The target is stage V sporulation protein G from Clostridia: MATLDIRITSMYPPGSQGGTRAYASATIDGCFAVRGIKVVEGGKDGLFVSMPSRKNQDGYKEVCFPVTAEFREQLYSGVLNAYHQALTMAQAPAAPQQAAPEQEATGQQMAGM

The starting binder is an antibody Fv: VH: QVQLQESGPGLVKPSETLSLTCTVSGFSIYYHAWHWVRQAPGKGLEWLGVIYGTGKSGYNTPFTSRLTISVDTSKNQFSLKLSSVTAADTAVYYCARLGYFPFDHWGQGTLVTVSS VL: EIVLTQSPDFQSVTPKEKVTITCRASQSVSYLFHWYQQKPDQSPKLLIKHATQLESGIPSRFSGSGSGTDFTLTINSLEAEDAATYYCQQYSYPSSTFGQGTKLEIK

In silico complex, binder last:
Amino acid sequence: MATLDIRITSMYPPGSQGGTRAYASATIDGCFAVRGIKVVEGGKDGLFVSMPSRKNQDGYKEVCFPVTAEFREQLYSGVLNAYHQALTMAQAPAAPQQAAPEQEATGQQMAGM
Amino acid sequence: QVQLQESGPGLVKPSETLSLTCTVSGFSIYYHAWHWVRQAPGKGLEWLGVIYGTGKSGYNTPFTSRLTISVDTSKNQFSLKLSSVTAADTAVYYCARLGYFPFDHWGQGTLVTVSS
Amino acid sequence: EIVLTQSPDFQSVTPKEKVTITCRASQSVSYLFHWYQQKPDQSPKLLIKHATQLESGIPSRFSGSGSGTDFTLTINSLEAEDAATYYCQQYSYPSSTFGQGTKLEIK
């Protein structure tokens, strides 16, 4: 089981970036970083993770990706969980009572309902 | 079409080992995660464990001492062995595929009865 | 270690009625939370994935909501074929747990 440090680096309102809802980065075992991981709305498939890709004549091809189902599930579930946590925090008001103001509720316009 | 089918003896004696195989067709077992779930008569669903095409496995905590899950990618099958069974292990046993994190395909289930 | 507790365990329902089934987790769980329908002598069937997303081919009268520790399955206008047992399930890599089930019968 790899050690993952996953961060949501940006989020978008539905429709503002096509199906893309967020970008994420992952640092694997403290020694390998992947940037440009996407959370994508796939219609009837729901949210899924799209790895960094490069366009060629046949469409987009992922340039890095998990090669085992075990790691794919660890990475992709981690990214989806990070996204849902970030989404929940962006939709909540800033910590309005006694809590210290550490919440990242500002600077992201998609959270300004 | 992805299909899963459980097979194995329907009757196992107490203290012996329950052994089941799930045969997967229409999809390579190397990809995705493969799970065992059981259901005692009149009871709910109980997750037993998972295996990946690499042979890596994980078990529900109560079963870690008795349960072994294995995979044979050349036969597109994965298997369950549950040792030292008692009447409490009587259940319908399902194999299932984990999709994008729900169980999106299930076998039809096979009843295993633990009885003298 | 995560326990999912469904409510109610059993409900006798009338067609066209709105039905609500709840699932409470013993600790906060992710949105990788799913609902299944199981009819007698059949395998479970996926209804709702990721807390709120309707699986392809499932009637729109089914919906899911909730987050954290409290999740809800709703059937807006019950039909006779909806008589079944319903299970919630959470996924926390690499493991899962199921709720104890909610049986709906037509009255």

The site centres on a target helix running from Ala69 to His84, flanked by strand and loop residues from Gly43 to Val49, with Met1 and Thr68 nearby. It combines acidic side chains, notably Glu70 and Glu73, with the nonpolar surfaces of Phe48, Tyr76 and Leu80. Binder residues are marked HC (heavy chain) or LC (light chain) and numbered sequentially along each chain, not by an antibody scheme; unmarked residues are the target's. Every structure and binding effect described here is computed, not measured. Each round is compared with the incumbent, the best design so far.

## Round 1

Glutamate goes in place of LC Ser56, which has no steady target contact, and valine in place of LC Tyr93, which rests against Glu73 and Gln74. The predicted outcome for engagement of the target is a loss. No reliable binding pose emerges. Removing the aromatic ring is the likelier cause, although the swaps are not separated.

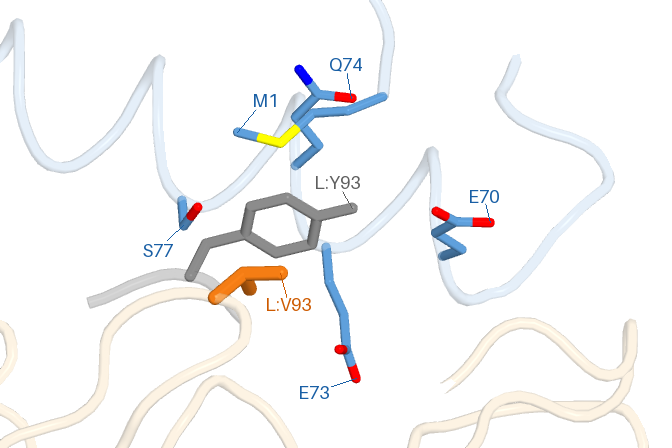
Valine in place of LC Tyr93, overlaid on the incumbent's pose, with the old side chain gray, the new one orange and target residues, including Glu73 and Gln74, blue. In every panel, a dashed line is a polar contact in that particular model; a bond that most other predictions lack is treated as absent in the text.

## Round 2

This round puts tyrosine in place of HC Phe101, which contacts Glu73, Tyr76, Ser77 and Leu80, and isoleucine in place of LC Leu32, which touches Ser77. Evaluated together, the swaps hurt predicted binding. The variant cannot be placed with confidence; either a buried hydroxyl or altered branching could disturb the fit around Ser77.

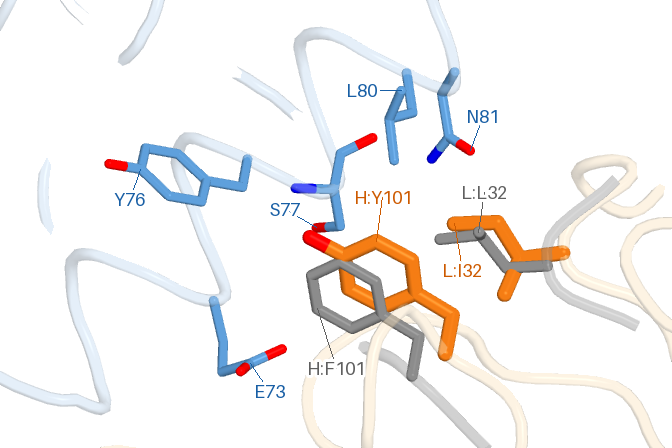
Tyrosine in place of HC Phe101 and isoleucine in place of LC Leu32, near Tyr76, Ser77 and Leu80.

## Round 3

The only swap is threonine in place of LC Tyr93, the CDR-L3 residue lying against Glu73 and Gln74. Incorporating it is expected to reduce affinity. The resulting pose is uncertain, but a short, branched side chain probably cannot cover the surface that the ring does.

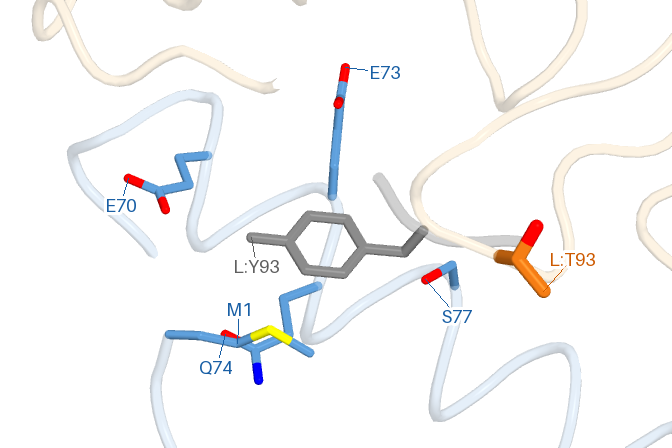
Threonine in place of LC Tyr93, overlaid on the incumbent's pose beside Glu73 and Gln74.

## Round 4

Tyrosine is tried in place of HC Leu98, a CDR-H3 residue that grazes Glu73. With this swap in the binder, predicted affinity falls. No dependable pose results, perhaps because the larger, rigid ring lacks room.

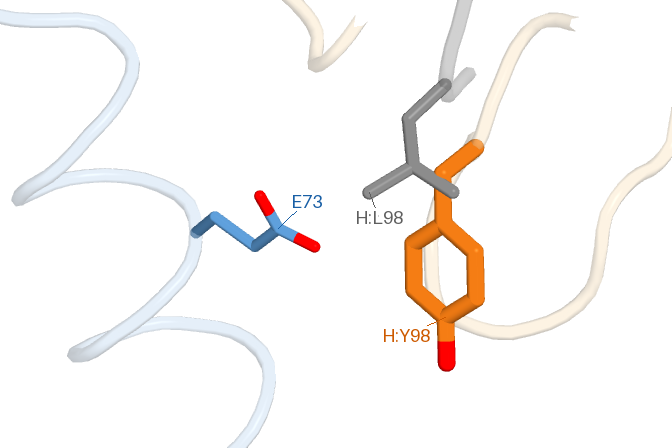
Tyrosine in place of HC Leu98, with Glu73.

## Round 5

Aspartate goes in place of HC Tyr31, which brushes Ala69, and isoleucine in place of LC Ala51, which makes no consistent target contact. The predicted outcome for engagement is a large improvement, and both swaps pass into the new incumbent. HC Asp31 hydrogen-bonds through its backbone to Arg72, and its negative charge may also suit that arginine. LC Ile51 still has no steady contact, but could support its loop, so neither swap can take sole credit.

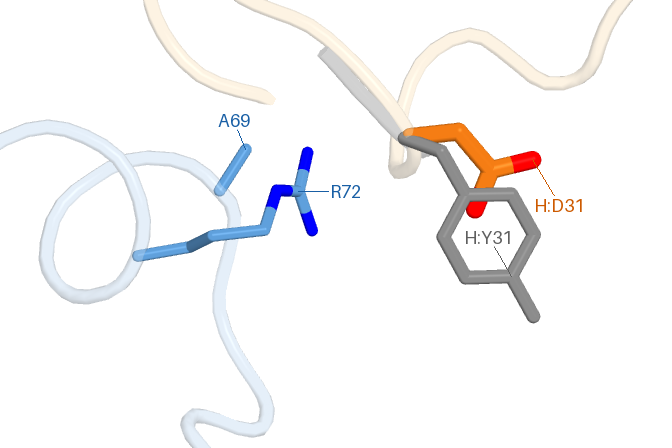
Aspartate in place of HC Tyr31, with Ala69 and Arg72.

## Round 6

Asparagine goes in place of LC His50, which lies against Asp45 and hydrogen-bonds to its backbone, and arginine in place of LC Tyr91, which skims Glu73 and Ser77. On evaluation, the pair badly hurts modelled binding. LC Arg91 forms a salt bridge with Glu73, and HC Leu98 settles against that glutamate. However, LC Asn50 loses hold of the target, LC Lys49 gives up its bond to the Lys44 backbone, and LC Ser30 leaves His84. These losses apparently outweigh the new charge pair.

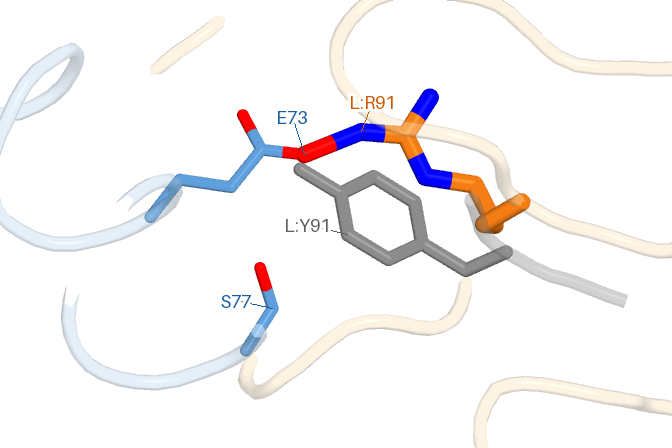
Arginine in place of LC Tyr91, with Glu73 and Ser77.

## Round 7

Histidine is put in place of HC Tyr52, which contacts Ala69 and Glu70 and hydrogen-bonds to Glu73. Glutamate goes in place of HC Tyr100, which meets Asp45, Phe48 and Tyr76 and bonds to the Val49 backbone. Incorporating both is predicted to reduce affinity sharply. No trustworthy pose remains. A carboxylate seems ill suited to an aromatic patch bordered by Asp45, though the histidine may contribute.

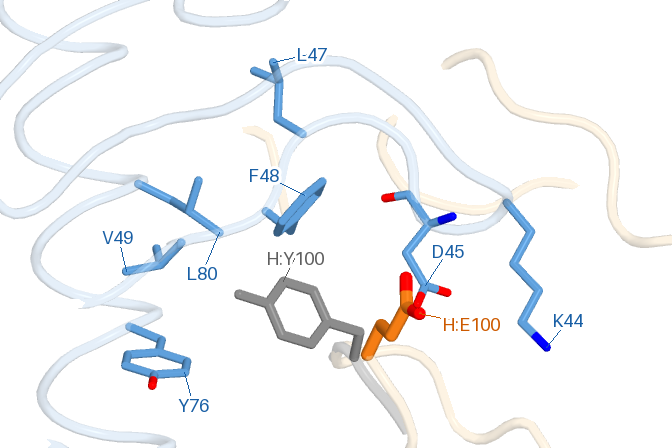
Glutamate in place of HC Tyr100, overlaid on the incumbent's pose near Asp45, Phe48, Val49 and Tyr76.

## Round 8

The swap is tyrosine in place of HC Ala33, which in the incumbent only just reaches Glu73. When it enters the binder, computed affinity falls steeply. The complex has no well-defined arrangement, plausibly because a bulky ring here collides with the target helix.

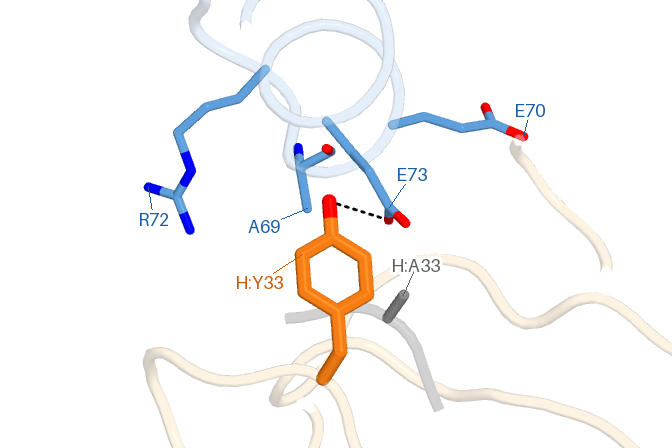
Tyrosine in place of HC Ala33, with Ala69, Glu70, Arg72 and Glu73.

## Round 9

Arginine goes in place of HC Phe101, whose ring lies across Glu73, Tyr76, Ser77 and Leu80. The outcome for modelled engagement is a large loss, with no reliable pose. Although Glu73 offers a potential charge partner, the surface around Tyr76 and Leu80 probably needs a nonpolar side chain.

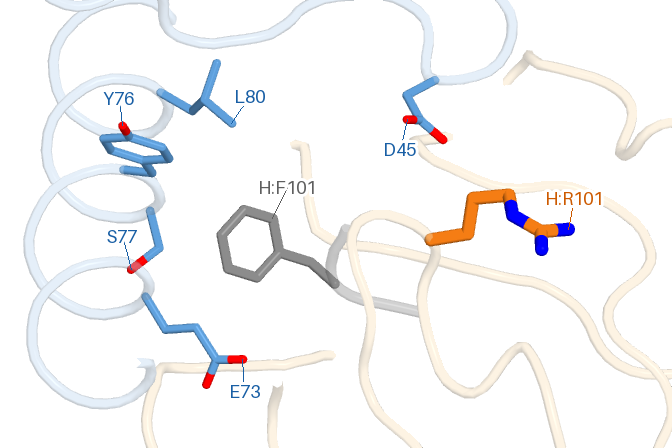
Arginine in place of HC Phe101, overlaid on the incumbent's pose against Glu73, Tyr76, Ser77 and Leu80.

## Round 10

This round combines histidine in place of HC Tyr52 with arginine in place of HC Lys56. Both original CDR-H2 residues touch Glu70, and the tyrosine also meets Ala69 and bonds to Glu73. Evaluated jointly, the swaps greatly hurt predicted binding, leaving the pose unresolved. Histidine may be too short to reach Glu73, while arginine keeps the charge but changes its shape; their effects cannot be separated.

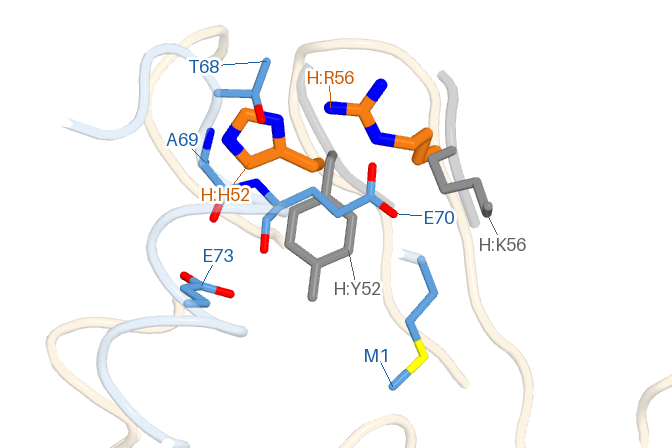
Histidine in place of HC Tyr52 and arginine in place of HC Lys56, overlaid on the incumbent's pose near Ala69, Glu70 and Glu73.

## Round 11

Serine alone goes in place of HC Lys56, which leans on Glu70. Incorporating it is expected to reduce affinity greatly. The serine hydrogen-bonds to Glu70, but HC Tyr100 loses contact with Tyr76, and LC Tyr31 loses its bond to the Leu47 backbone. A short, neutral donor appears to be a poor substitute for lysine's reach and charge.

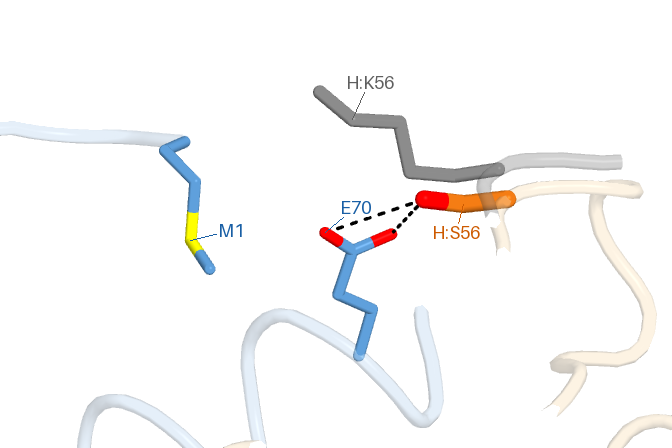
Serine in place of HC Lys56, with Met1 and Glu70.

## Round 12

Tyrosine in place of HC Phe101 accompanies aspartate in place of LC Tyr93. The old HC ring covers Glu73, Tyr76, Ser77 and Leu80, and the LC ring Met1, Glu73 and Gln74. With both swaps in the binder, predicted affinity drops sharply, and no convincing pose is found. Aspartate probably both sacrifices packing and repels Glu73, while the added hydroxyl may be a further burden.

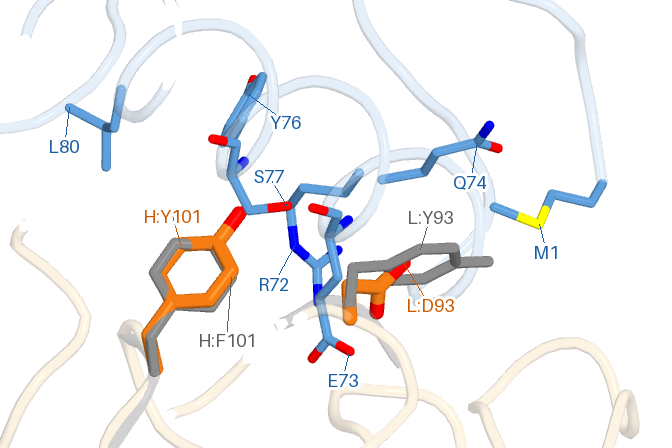
Tyrosine in place of HC Phe101 and aspartate in place of LC Tyr93, overlaid on the incumbent's pose near Glu73, Gln74, Tyr76 and Leu80.

## Round 13

Tyrosine is tried in place of HC Thr54, which sits against Thr68. The computed outcome for engagement is a large loss. Without a dependable pose the contacts offer no explanation, though crowding near the start of the helix is plausible.

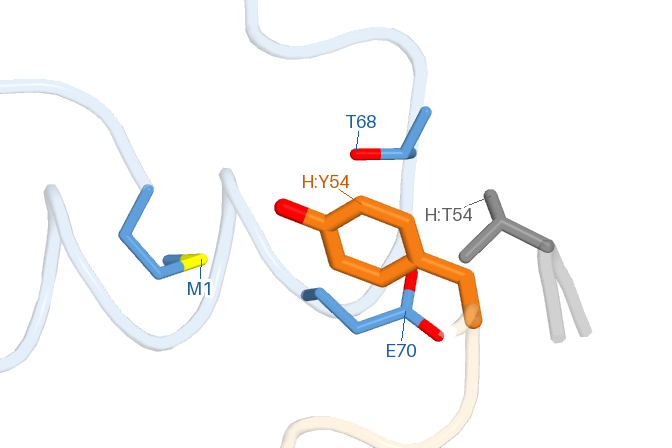
Tyrosine in place of HC Thr54, with Met1, Thr68 and Glu70.

## Round 14

Arginine goes in place of LC Leu32, the CDR-L1 residue resting on Ser77. On evaluation, it severely hurts modelled binding, and the binder's placement becomes uncertain. This uncharged stretch of helix probably offers little compensation for burying a positive charge.

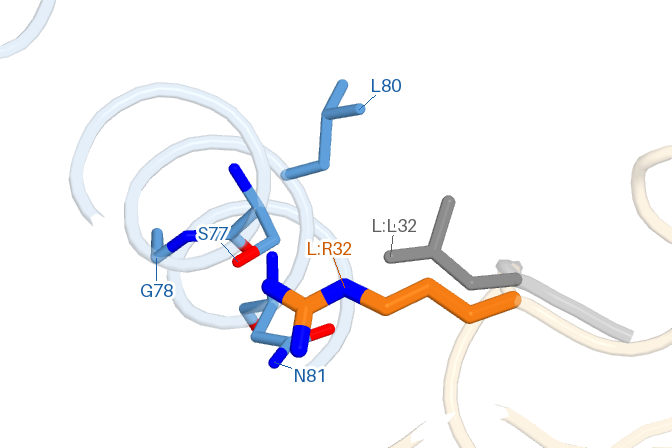
Arginine in place of LC Leu32, overlaid on the incumbent's pose beside Ser77, Leu80 and Asn81.

## Round 15

Glycine goes in place of HC Ala33, which makes only glancing contact with Glu73. Incorporating it is predicted to boost affinity, and the variant becomes the incumbent. The glycine backbone hydrogen-bonds to Glu73, as alanine's does in the starting design. HC Tyr52 now also presses against Glu73, and HC Thr54 gains packing and a hydrogen bond with Glu70. Removing the methyl group seems to let the helix sit closer, consistent with tyrosine's poor showing here.

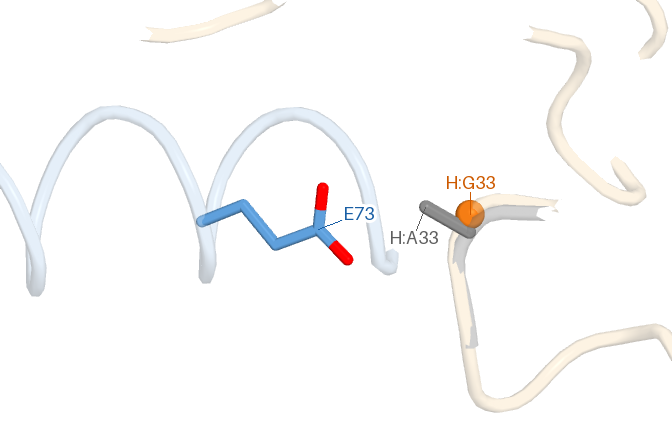
Glycine in place of HC Ala33, with Glu73.

## Round 16

Glycine is put in place of LC Ser30, which touches and hydrogen-bonds to Asn81. Phenylalanine goes in place of LC Tyr93, which now contacts Met1, Glu70, Glu73 and Gln74 and bonds to the Glu70 backbone. With these swaps in the binder, predicted affinity rises, and both are carried forward.

LC Phe93 keeps the packing without the hydrogen bond. LC Gly30 merely brushes Asn81 and His84, but neighbouring LC Tyr31 gains contact with Leu80 and a bond from its backbone to Asn81. Meanwhile, HC Thr54 releases Glu70, and LC Lys49 loses its bond to the Lys44 backbone. Glycine may let CDR-L1 settle better, and the ring at LC 93 appears to matter more than its hydroxyl, but neither swap is tested alone.

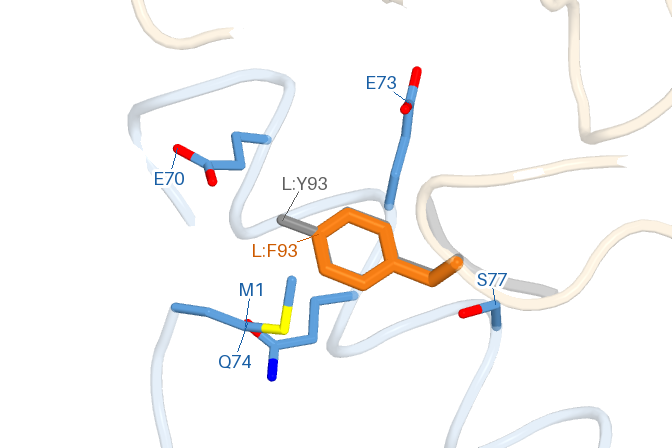
Phenylalanine in place of LC Tyr93, with Met1, Glu70, Glu73 and Gln74.

## Round 17

Phenylalanine goes in place of LC Leu32, which contacts Ser77. The predicted outcome for engagement is essentially no change, so the incumbent stays. The ring reaches Leu80 and Asn81 as well as Ser77, but HC Phe101 loses Leu80, suggesting that packing is redistributed with no net gain.

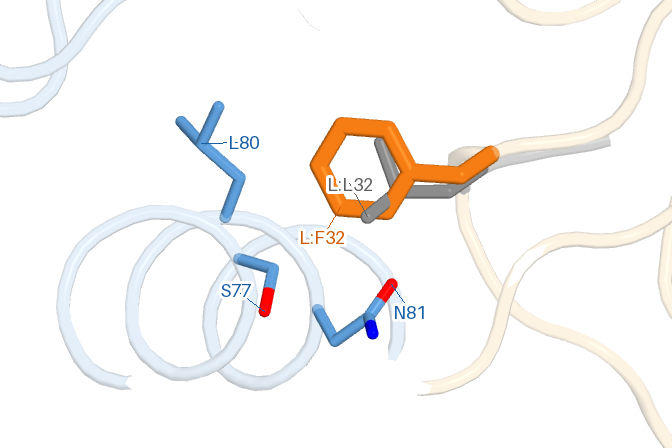
Phenylalanine in place of LC Leu32, with Ser77, Leu80 and Asn81.

## What the predictions favor

The best design in the series comes from round 16 and is predicted to bind far better than the start. It carries HC Asp31, HC Gly33, LC Gly30, LC Ile51 and LC Phe93: VH: QVQLQESGPGLVKPSETLSLTCTVSGFSIYDHGWHWVRQAPGKGLEWLGVIYGTGKSGYNTPFTSRLTISVDTSKNQFSLKLSSVTAADTAVYYCARLGYFPFDHWGQGTLVTVSS VL: EIVLTQSPDFQSVTPKEKVTITCRASQSVGYLFHWYQQKPDQSPKLLIKHITQLESGIPSRFSGSGSGTDFTLTINSLEAEDAATYYCQQYSFPSSTFGQGTKLEIK

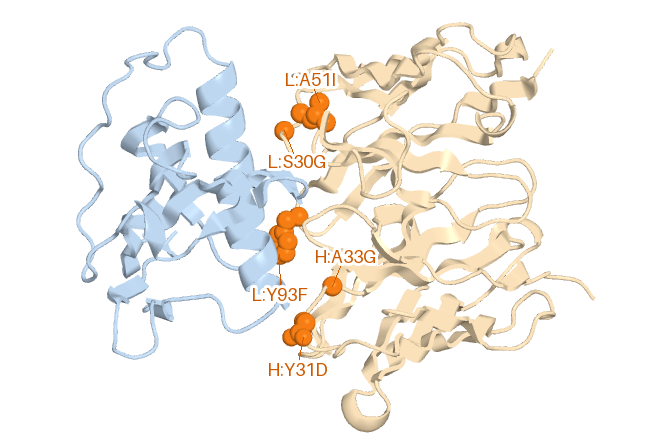
The whole final complex, with the target pale blue, the binder pale orange and side chains that differ from the start as orange spheres.

The predictions favor an aromatic core. HC Tyr100 covers Phe48, Tyr76 and Leu80 while bonding to the Val49 backbone, HC Phe101 lies along the helix, and a ring at LC 93 covers Glu73 and Gln74. LC Tyr31 extends this surface to Leu47, Leu80 and His84, beside a nonpolar residue, leucine or phenylalanine, at LC 32.

At the acidic end of the helix, they favor tyrosine at HC 52 to bond with Glu73, lysine at HC 56 to pair with Glu70, and glycine at HC 33 for a close backbone approach. HC Asp31 with LC Ile51, and LC Gly30 with LC Phe93, are supported only as pairs.

They disfavor bulky tyrosine at HC 33, HC 54 or HC 98, arginine at HC 101 or LC 32, and short side chains at HC 56 or LC 93. A new salt bridge or hydrogen bond does not ensure better predicted binding when established contacts are lost elsewhere.